# Mutations in a nanobody designed against Tail protein X

Target, Tail protein X: MSSTYRTRQDDVLDWVCWKHYGTTAGAVEAVLDANPGLAEHGPILPGNLVITLPELVTPATVTTIKLWD

Starting nanobody, numbered sequentially along the chain: QVQLQESGGGLVQAGGSLRLSCAASGRTSDDFIMAWFRQTPGKEREFVAAIYLIDDRTLYADSVKGRLTISRGNAKNTVSLQMNVLKPDDTAVYYCAAVDRDEEGYRVYWGQGTQVTVSS

The predicted pose of the binder on its target:
């Protein structure tokens, strides 16, 4: 199940991915693929951008890290 | 605490070139990103270019590819933005930004900005 997230001004995409998925490996790419045009904002995001956080298909890594959240 | 100082802005005729510089102090991590954004009155801040200082990987907005080049400067923790074939549409305040990582996550810092004006 995918999620949506409304950005805050100066969110760092890599950090948003880390907080949500517990990893950035493959996560940033998946989020960019799910949100056409997001890459044009660069590494620092404006506020009030609604982004889709898709499910990842990398369960071993995600399962391990999510136990800590 | 990262502090940023931009320099190199000014007035230039269309078709000309300008080189912006930004020096960072207070960097605490190897995972350090420096970037340029620009903003015109009444519009949202627009991403221009970024460089990851750990590996010199660069990223550019589509609108500036081939004309603007971000690179590591001569001094430590300094980046430059080489701006070629300038157009009036490039007129804006150019902001240097930095992303530094600490134990609690990434922190973003912004410079004061430097005005670039391109006349026809």
């Amino acid at each position: 199940m995918s999620s949506t997230y409304r950005t805050r001004q100066d969110d760092v995409l890599d950090w948003v991915c880390w907080k949500h998925y517990g990893t950035t490996a493959g996560a940033v790419e998946a989020v960019l693929d799910a949100n056409p045009g997001l890459a044009e904002h660069g590494p620092i995001l404006p506020g009030n951008l609604v982004i889709t956080l898709p499910e990842l298909v990398t369960p071993a890594t995600v399962t391990t890290i999510k136990l800590w959240d | 605490q990262v502090q940023l100082q931009e320099s190199g802005g000014g007035l230039v005729q269309a078709g000309g070139s300008l080189r912006l510089s930004c020096a960072a102090s207070g960097r605490t991590s190897d995972d350090f990103i420096m970037a340029w954004f620009r903003q015109t009155p009444g519009k949202e801040r627009e991403f221009v270019a970024a460089i990851y200082l750990i590996d010199d990987r660069t990223l550019y907005a589509d609108s500036v590819k081939g004309r603007l080049t971000i690179s590591r400067g001569n001094a430590k923790n300094t980046v430059s933005l080489q701006m070629n074939v300038l157009k009036p549409d490039d007129t804006a305040v150019y902001y240097c930004a930095a992303v530094d990582r600490d134990e609690e996550g990434y922190r973003v810092y912004w410079g004061q900005g430097t005005q670039v004006t391109v006349s026809s």

All structures and effects on binding described here are computed, and none has been measured.

Step 1. The combination I33G, L59A and A97P comes out behind the starting design in the prediction. In CDR1, glycine gives up most of the contact that I33 makes with target P43. A59 in CDR2 now meets target A39 and E40, and P97 in CDR3 presses on target I44. The nanobody shifts, and its F47 and A50 also leave target P43. Disturbed packing around that proline may explain the loss, though no single mutation can be blamed.

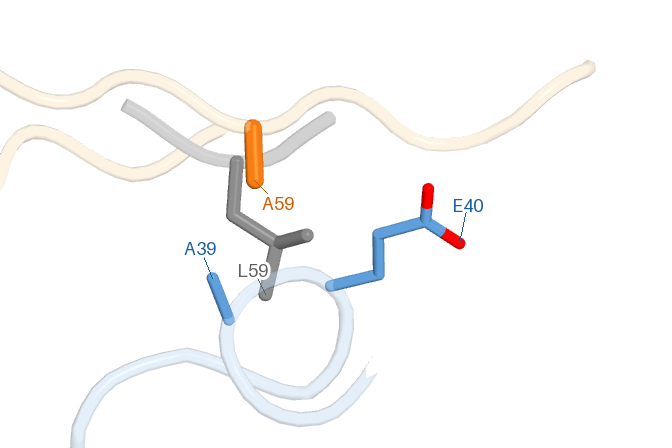
L59A near target A39 and E40, with the old binder laid onto the new pose, the old side chain gray, the new one orange and target residues blue. The close-ups each come from a single predicted structure, whose polar contacts are dashed; some don't hold up in repeat predictions, and the text doesn't count them.

Step 2. V108I leaves predicted binding about the same. The longer CDR3 side chain keeps target D10 and I44 and also reaches V12. Nanobody Y52 gains a hydrogen bond to target D14 and R57 a salt bridge to target E29, but framework W110 loses its hydrogen bond and packing with target D10. These changes may cancel, and the starting design remains the current lead.

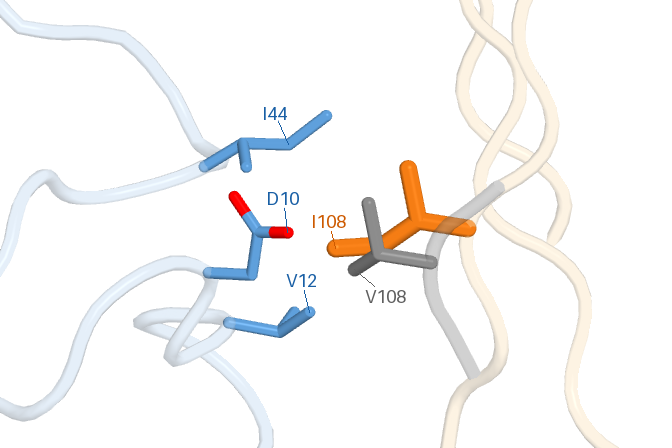
V108I with target D10, V12 and I44.

Step 3. A97L gives a predicted loss. The original alanine only grazes target I44, and the leucine variant cannot be placed reliably on the target. Limited room at the base of CDR3 is a plausible cause.

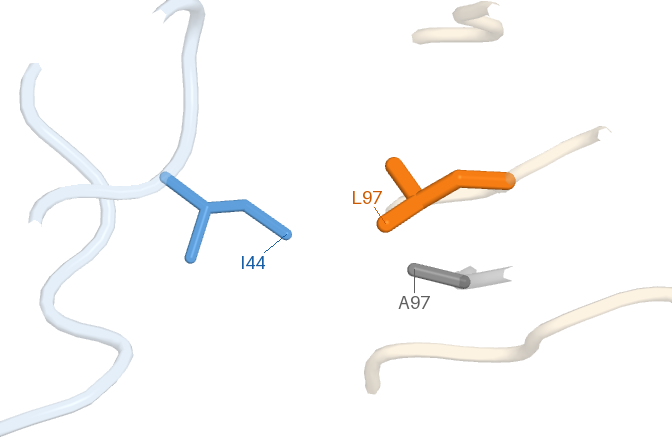
A97L beside target I44.

Step 4. With V99R and G105Y, the nanobody is expected to be a much weaker binder. In the current lead, V99 rests against target V12 and I44, while G105, also in CDR3, brushes target W15. The variant has no dependable modelled placement. A charged arginine would suit that nonpolar patch poorly, and tyrosine could restrict the loop, but their effects are not separated.

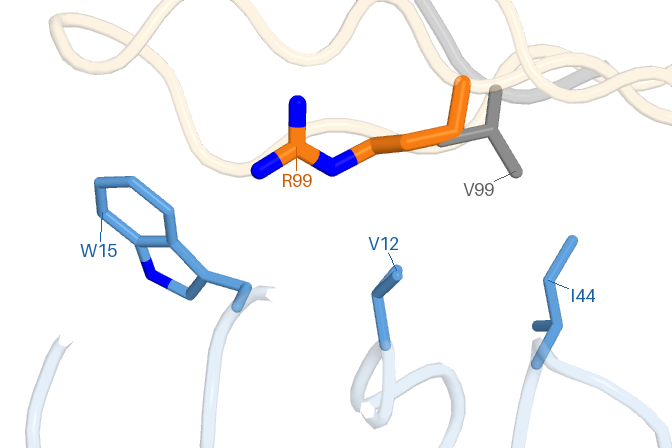
V99R with target V12, W15 and I44.

Step 5. A97F comes out far behind in the prediction. A rigid aromatic ring replaces the methyl group near target I44, and the binding geometry again becomes uncertain. The loss is larger than with leucine, consistent with a site that has little space to offer.

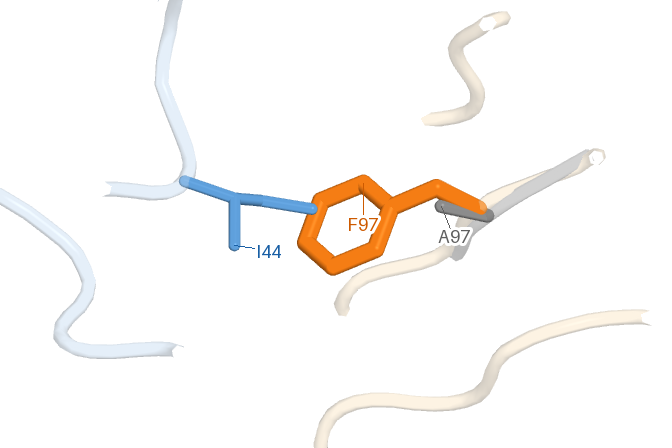
A97F near target I44, with the variant laid onto the earlier design's pose.

Step 6. D31N brings a predicted gain and is carried forward in the current lead. Neither residue at this CDR1 position touches the target steadily, but nanobody Y52 in CDR2 gains a hydrogen bond to target D14. The benefit appears indirect: a neutral amide of similar size may ease repulsion from an acidic target surface or alter how the loop sits.

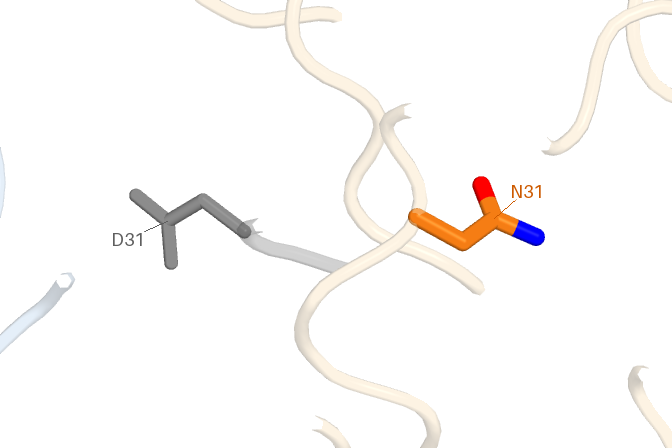
D31N with the old binder laid onto the new pose and no target residue close enough to draw.

Step 7. Pairing A97F with Y106L produces a large predicted loss. In the current lead, A97 lies at the edge of target I44, and the CDR3 ring of Y106 lies against target W15 and W68. The variant's contacts cannot be assigned with confidence. Because A97F alone is already very costly in step 5, this result says little about leucine at position 106.

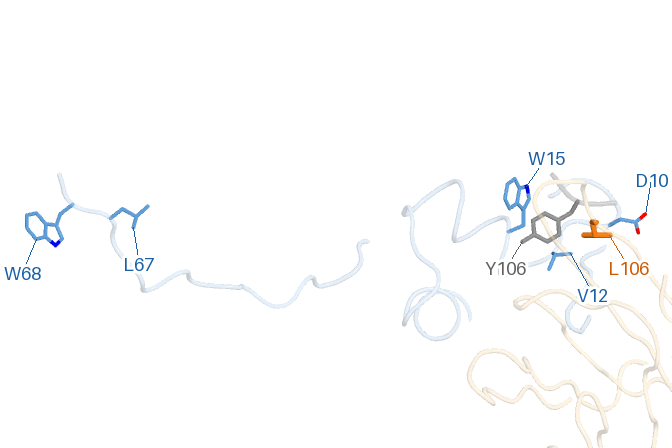
Y106L with target D10, V12, W15, L67 and W68.

Step 8. The F32M and Y106S variant is expected to be a much weaker binder. F32 in CDR1 leans on target L67 and W68, whereas methionine finds no lasting contact. S106 touches target V12 in place of the two tryptophans. Nanobody R101 gains a salt bridge to target D14, while Y52 loses its hydrogen bond there. Removing both aromatic rings probably sacrifices more packing than the new contacts restore.

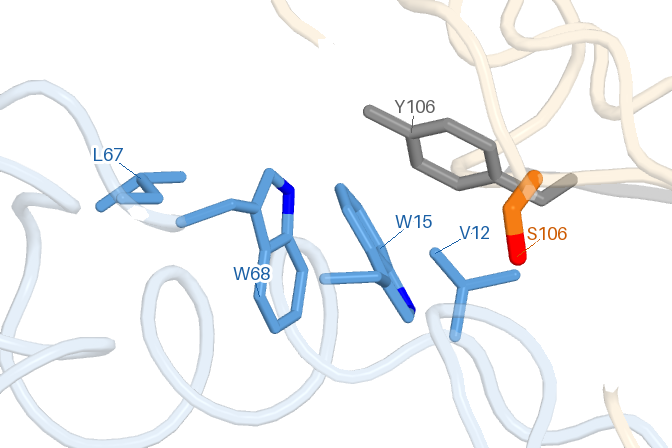
Y106S with target V12, W15, L67 and W68.

Step 9. A large predicted loss follows V99F. Valine fits against target V12 and I44, but phenylalanine yields no trustworthy arrangement of the complex. Since both side chains are hydrophobic, size and shape are the likely problem, a reading that also fits the arginine of step 4.

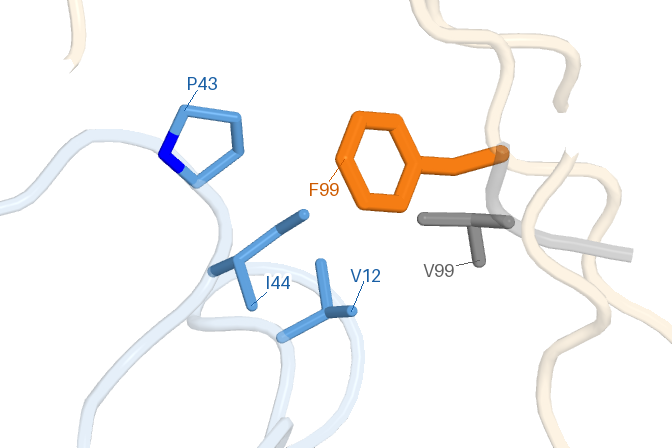
V99F with target V12, P43 and I44.

Step 10. Together, F32L, I54V and L59T come out behind in the prediction. Leucine fails to keep the packing of F32 against target L67 and W68. In CDR2, the faint contacts of I54 with target K66 and L67, and of L59 with target P43, also disappear. Elsewhere, nanobody I33 loses its packing with target P43 and Y52 its hydrogen bond to target D14, although W110 reaches target I44.

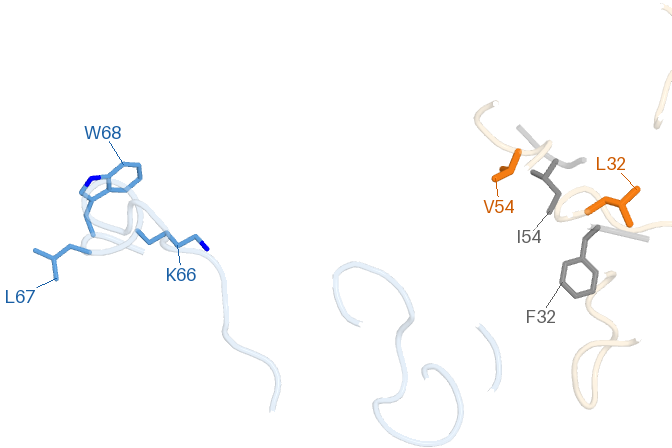
F32L and I54V with target K66, L67 and W68.

Step 11. F32L alone also gives a predicted loss. Contact with target L67 and W68 disappears, and nanobody I33, Y52 and W110 change just as in step 10. This mutation is therefore sufficient for a loss without the CDR2 mutations. Neither leucine nor methionine holds these contacts, suggesting that the reach and flat face of the ring matter.

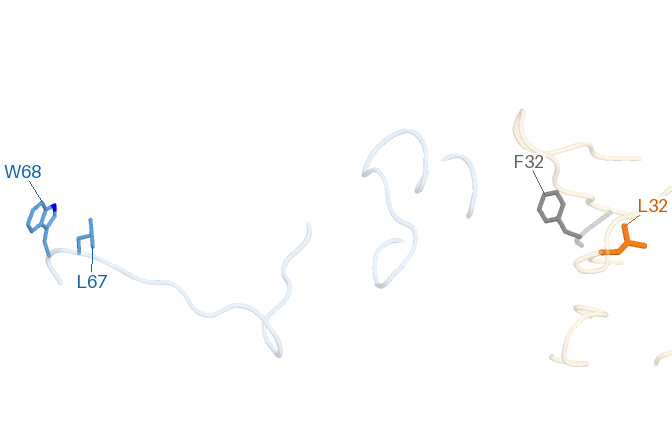
F32L with target L67 and W68.

Step 12. With R57K, E103P and E104Y, the nanobody is expected to be a stronger binder, and all three join D31N in the current lead. None of the replaced residues contacts the target steadily. K57 in CDR2 now skims target E29, Y104 in CDR3 brushes target W15, and P103 has no stable partner. Such light contacts explain little. Removing two negative charges may help against this acidic target, and proline may stiffen CDR3, but the credit cannot be divided.

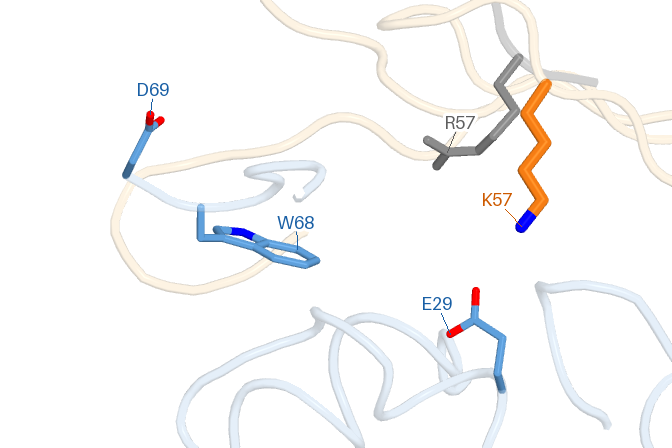
R57K with target E29, W68 and D69.

Step 13. D102S comes out far behind the new lead in the prediction. This CDR3 aspartate has only a marginal contact with target W68, which serine loses. Other changes look more significant: nanobody R101 no longer lies against target W68, Y106 loses its hydrogen bond to the target D10 backbone, and Y52 loses packing with target D14. D102 may hold the loop in shape, so removing negative charge is not a general route to improvement.

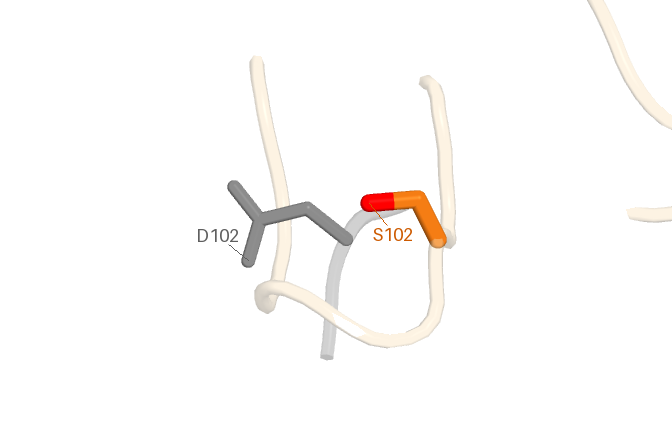
D102S, with no target residue close enough to draw.

Step 14. Y104W makes essentially no difference to predicted binding and is not kept. Either ring makes only glancing contact with target W15, so the larger one appears to add nothing at this peripheral site. Nanobody R101 loses its packing with target W68, suggesting that this contact alone does not account for step 13.

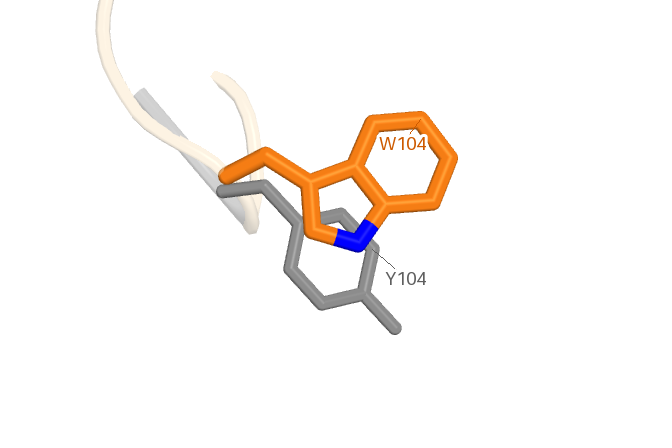
Y104W, with no target residue near enough to be shown.

Step 15. A97V with Y106W comes out level in the prediction, leaving the current lead unchanged. Valine makes fuller contact with target I44. W106 keeps target V12 and W15 and trades W68 for D14, but lacks the hydrogen bonds of Y106 to the target backbone at D10 and V12. Nanobody V108 also loses its packing with target I44. A modest enlargement at position 97 and another aromatic at 106 seem tolerable together, though one could be offsetting the other.

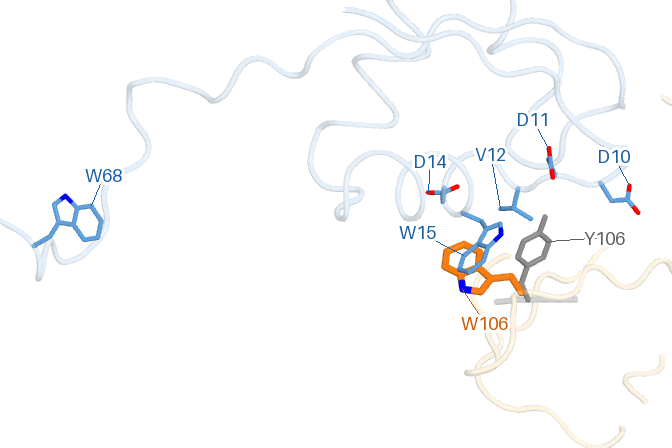
Y106W with target D10, D11, V12, D14, W15 and W68.

Step 16. The I33F and R101Y variant is expected to be a weaker binder. F33 keeps target P43 and extends to V12 and I44. In CDR3, Y101 touches target V12, W15 and L67, but gives up the arginine's hydrogen bond to the L67 backbone and its packing with W68. Added aromatic contact is evidently not enough. The cost may lie in the lost arginine interactions or in crowding near target V12.

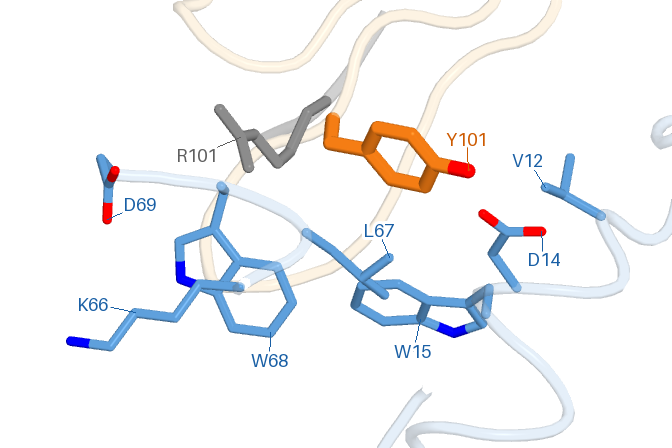
R101Y with target V12, D14, W15, K66, L67, W68 and D69.

Step 17. Combining I33L, Y104I and G105L leads to a predicted loss. L33 still meets target P43, but I104 loses the light touch on target W15, and L105 lacks the hydrogen bond between the glycine backbone and target W68. The nanobody shifts, separating its Y52 from target D14 and its F47 from target E40. Glycine may permit a loop shape that larger residues resist, although neither this step nor step 4 isolates it.

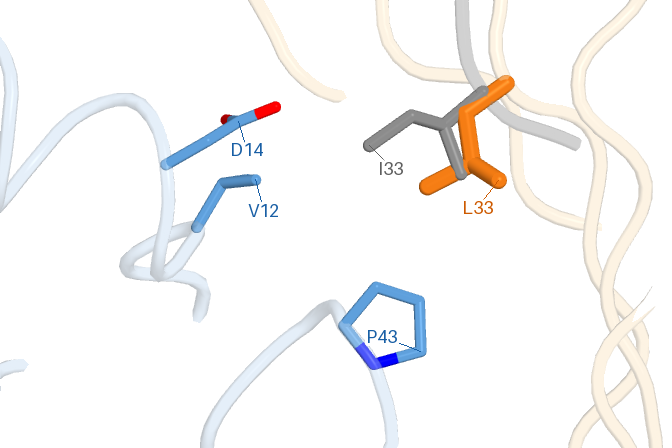
I33L with target V12, D14 and P43.

Step 18. L59P with V108I comes out ahead in the prediction, and both are kept. Proline drops the slight contact of L59 with target P43, while I108 adds target V12 to D10 and I44. Nanobody W110 exchanges its hydrogen bond to target D10 for packing against target I44. Fuller coverage of this hydrophobic patch may help. However, V108I alone is neutral in step 2, so the gain may depend on P59 or on the mutations adopted in between.

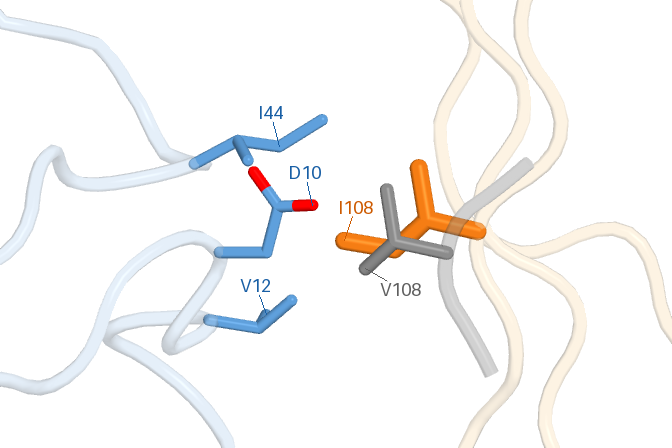
V108I alongside target D10, V12 and I44.

The best design overall carries D31N, R57K, L59P, E103P, E104Y and V108I. It is expected to be a much stronger binder than the starting nanobody, and its interface is modelled with moderate confidence.

Final nanobody: QVQLQESGGGLVQAGGSLRLSCAASGRTSDNFIMAWFRQTPGKEREFVAAIYLIDDKTPYADSVKGRLTISRGNAKNTVSLQMNVLKPDDTAVYYCAAVDRDPYGYRIYWGQGTQVTVSS

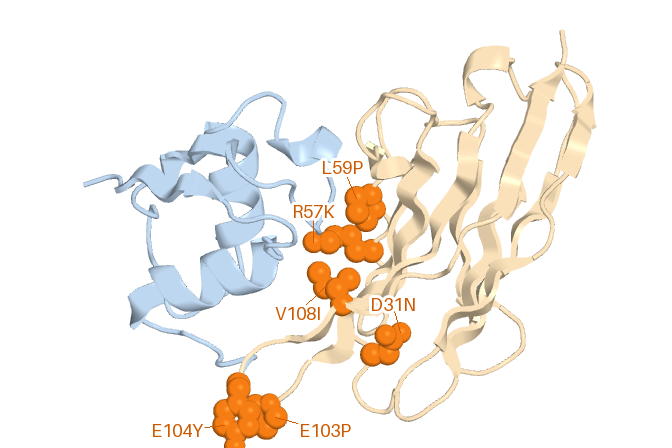
The whole final complex, with the target pale blue, the binder pale orange and side chains that differ from the start as orange spheres.

Against this target, the predictions favor closely fitted hydrophobic cover for V12, P43 and I44. On the nanobody, this comes from aliphatic I33, V99 and I108, small A50, and the framework aromatics F37, F47 and W110. Alongside that patch, the backbone of nanobody D62 forms a hydrogen bond with target E40.

Around target D14, W15 and W68, the predictions favor aromatic side chains and specific hydrogen bonds. These come from nanobody F32, from Y52 bonding to target D14, and from Y106 bonding to the target backbone, with tryptophan tolerated at 106 alongside A97V. Nanobody R101 and G105 hold target L67 and W68, and D102 is worth preserving despite its scant contact. Neutral residues at nanobody positions 31, 103 and 104 accompany predicted gains. The changes to avoid are bulky side chains at 97 or 99, loss of the ring at 32 and, less certainly because they occur only in combinations, a nonaromatic residue at 106 or replacement of I33, R101 or G105.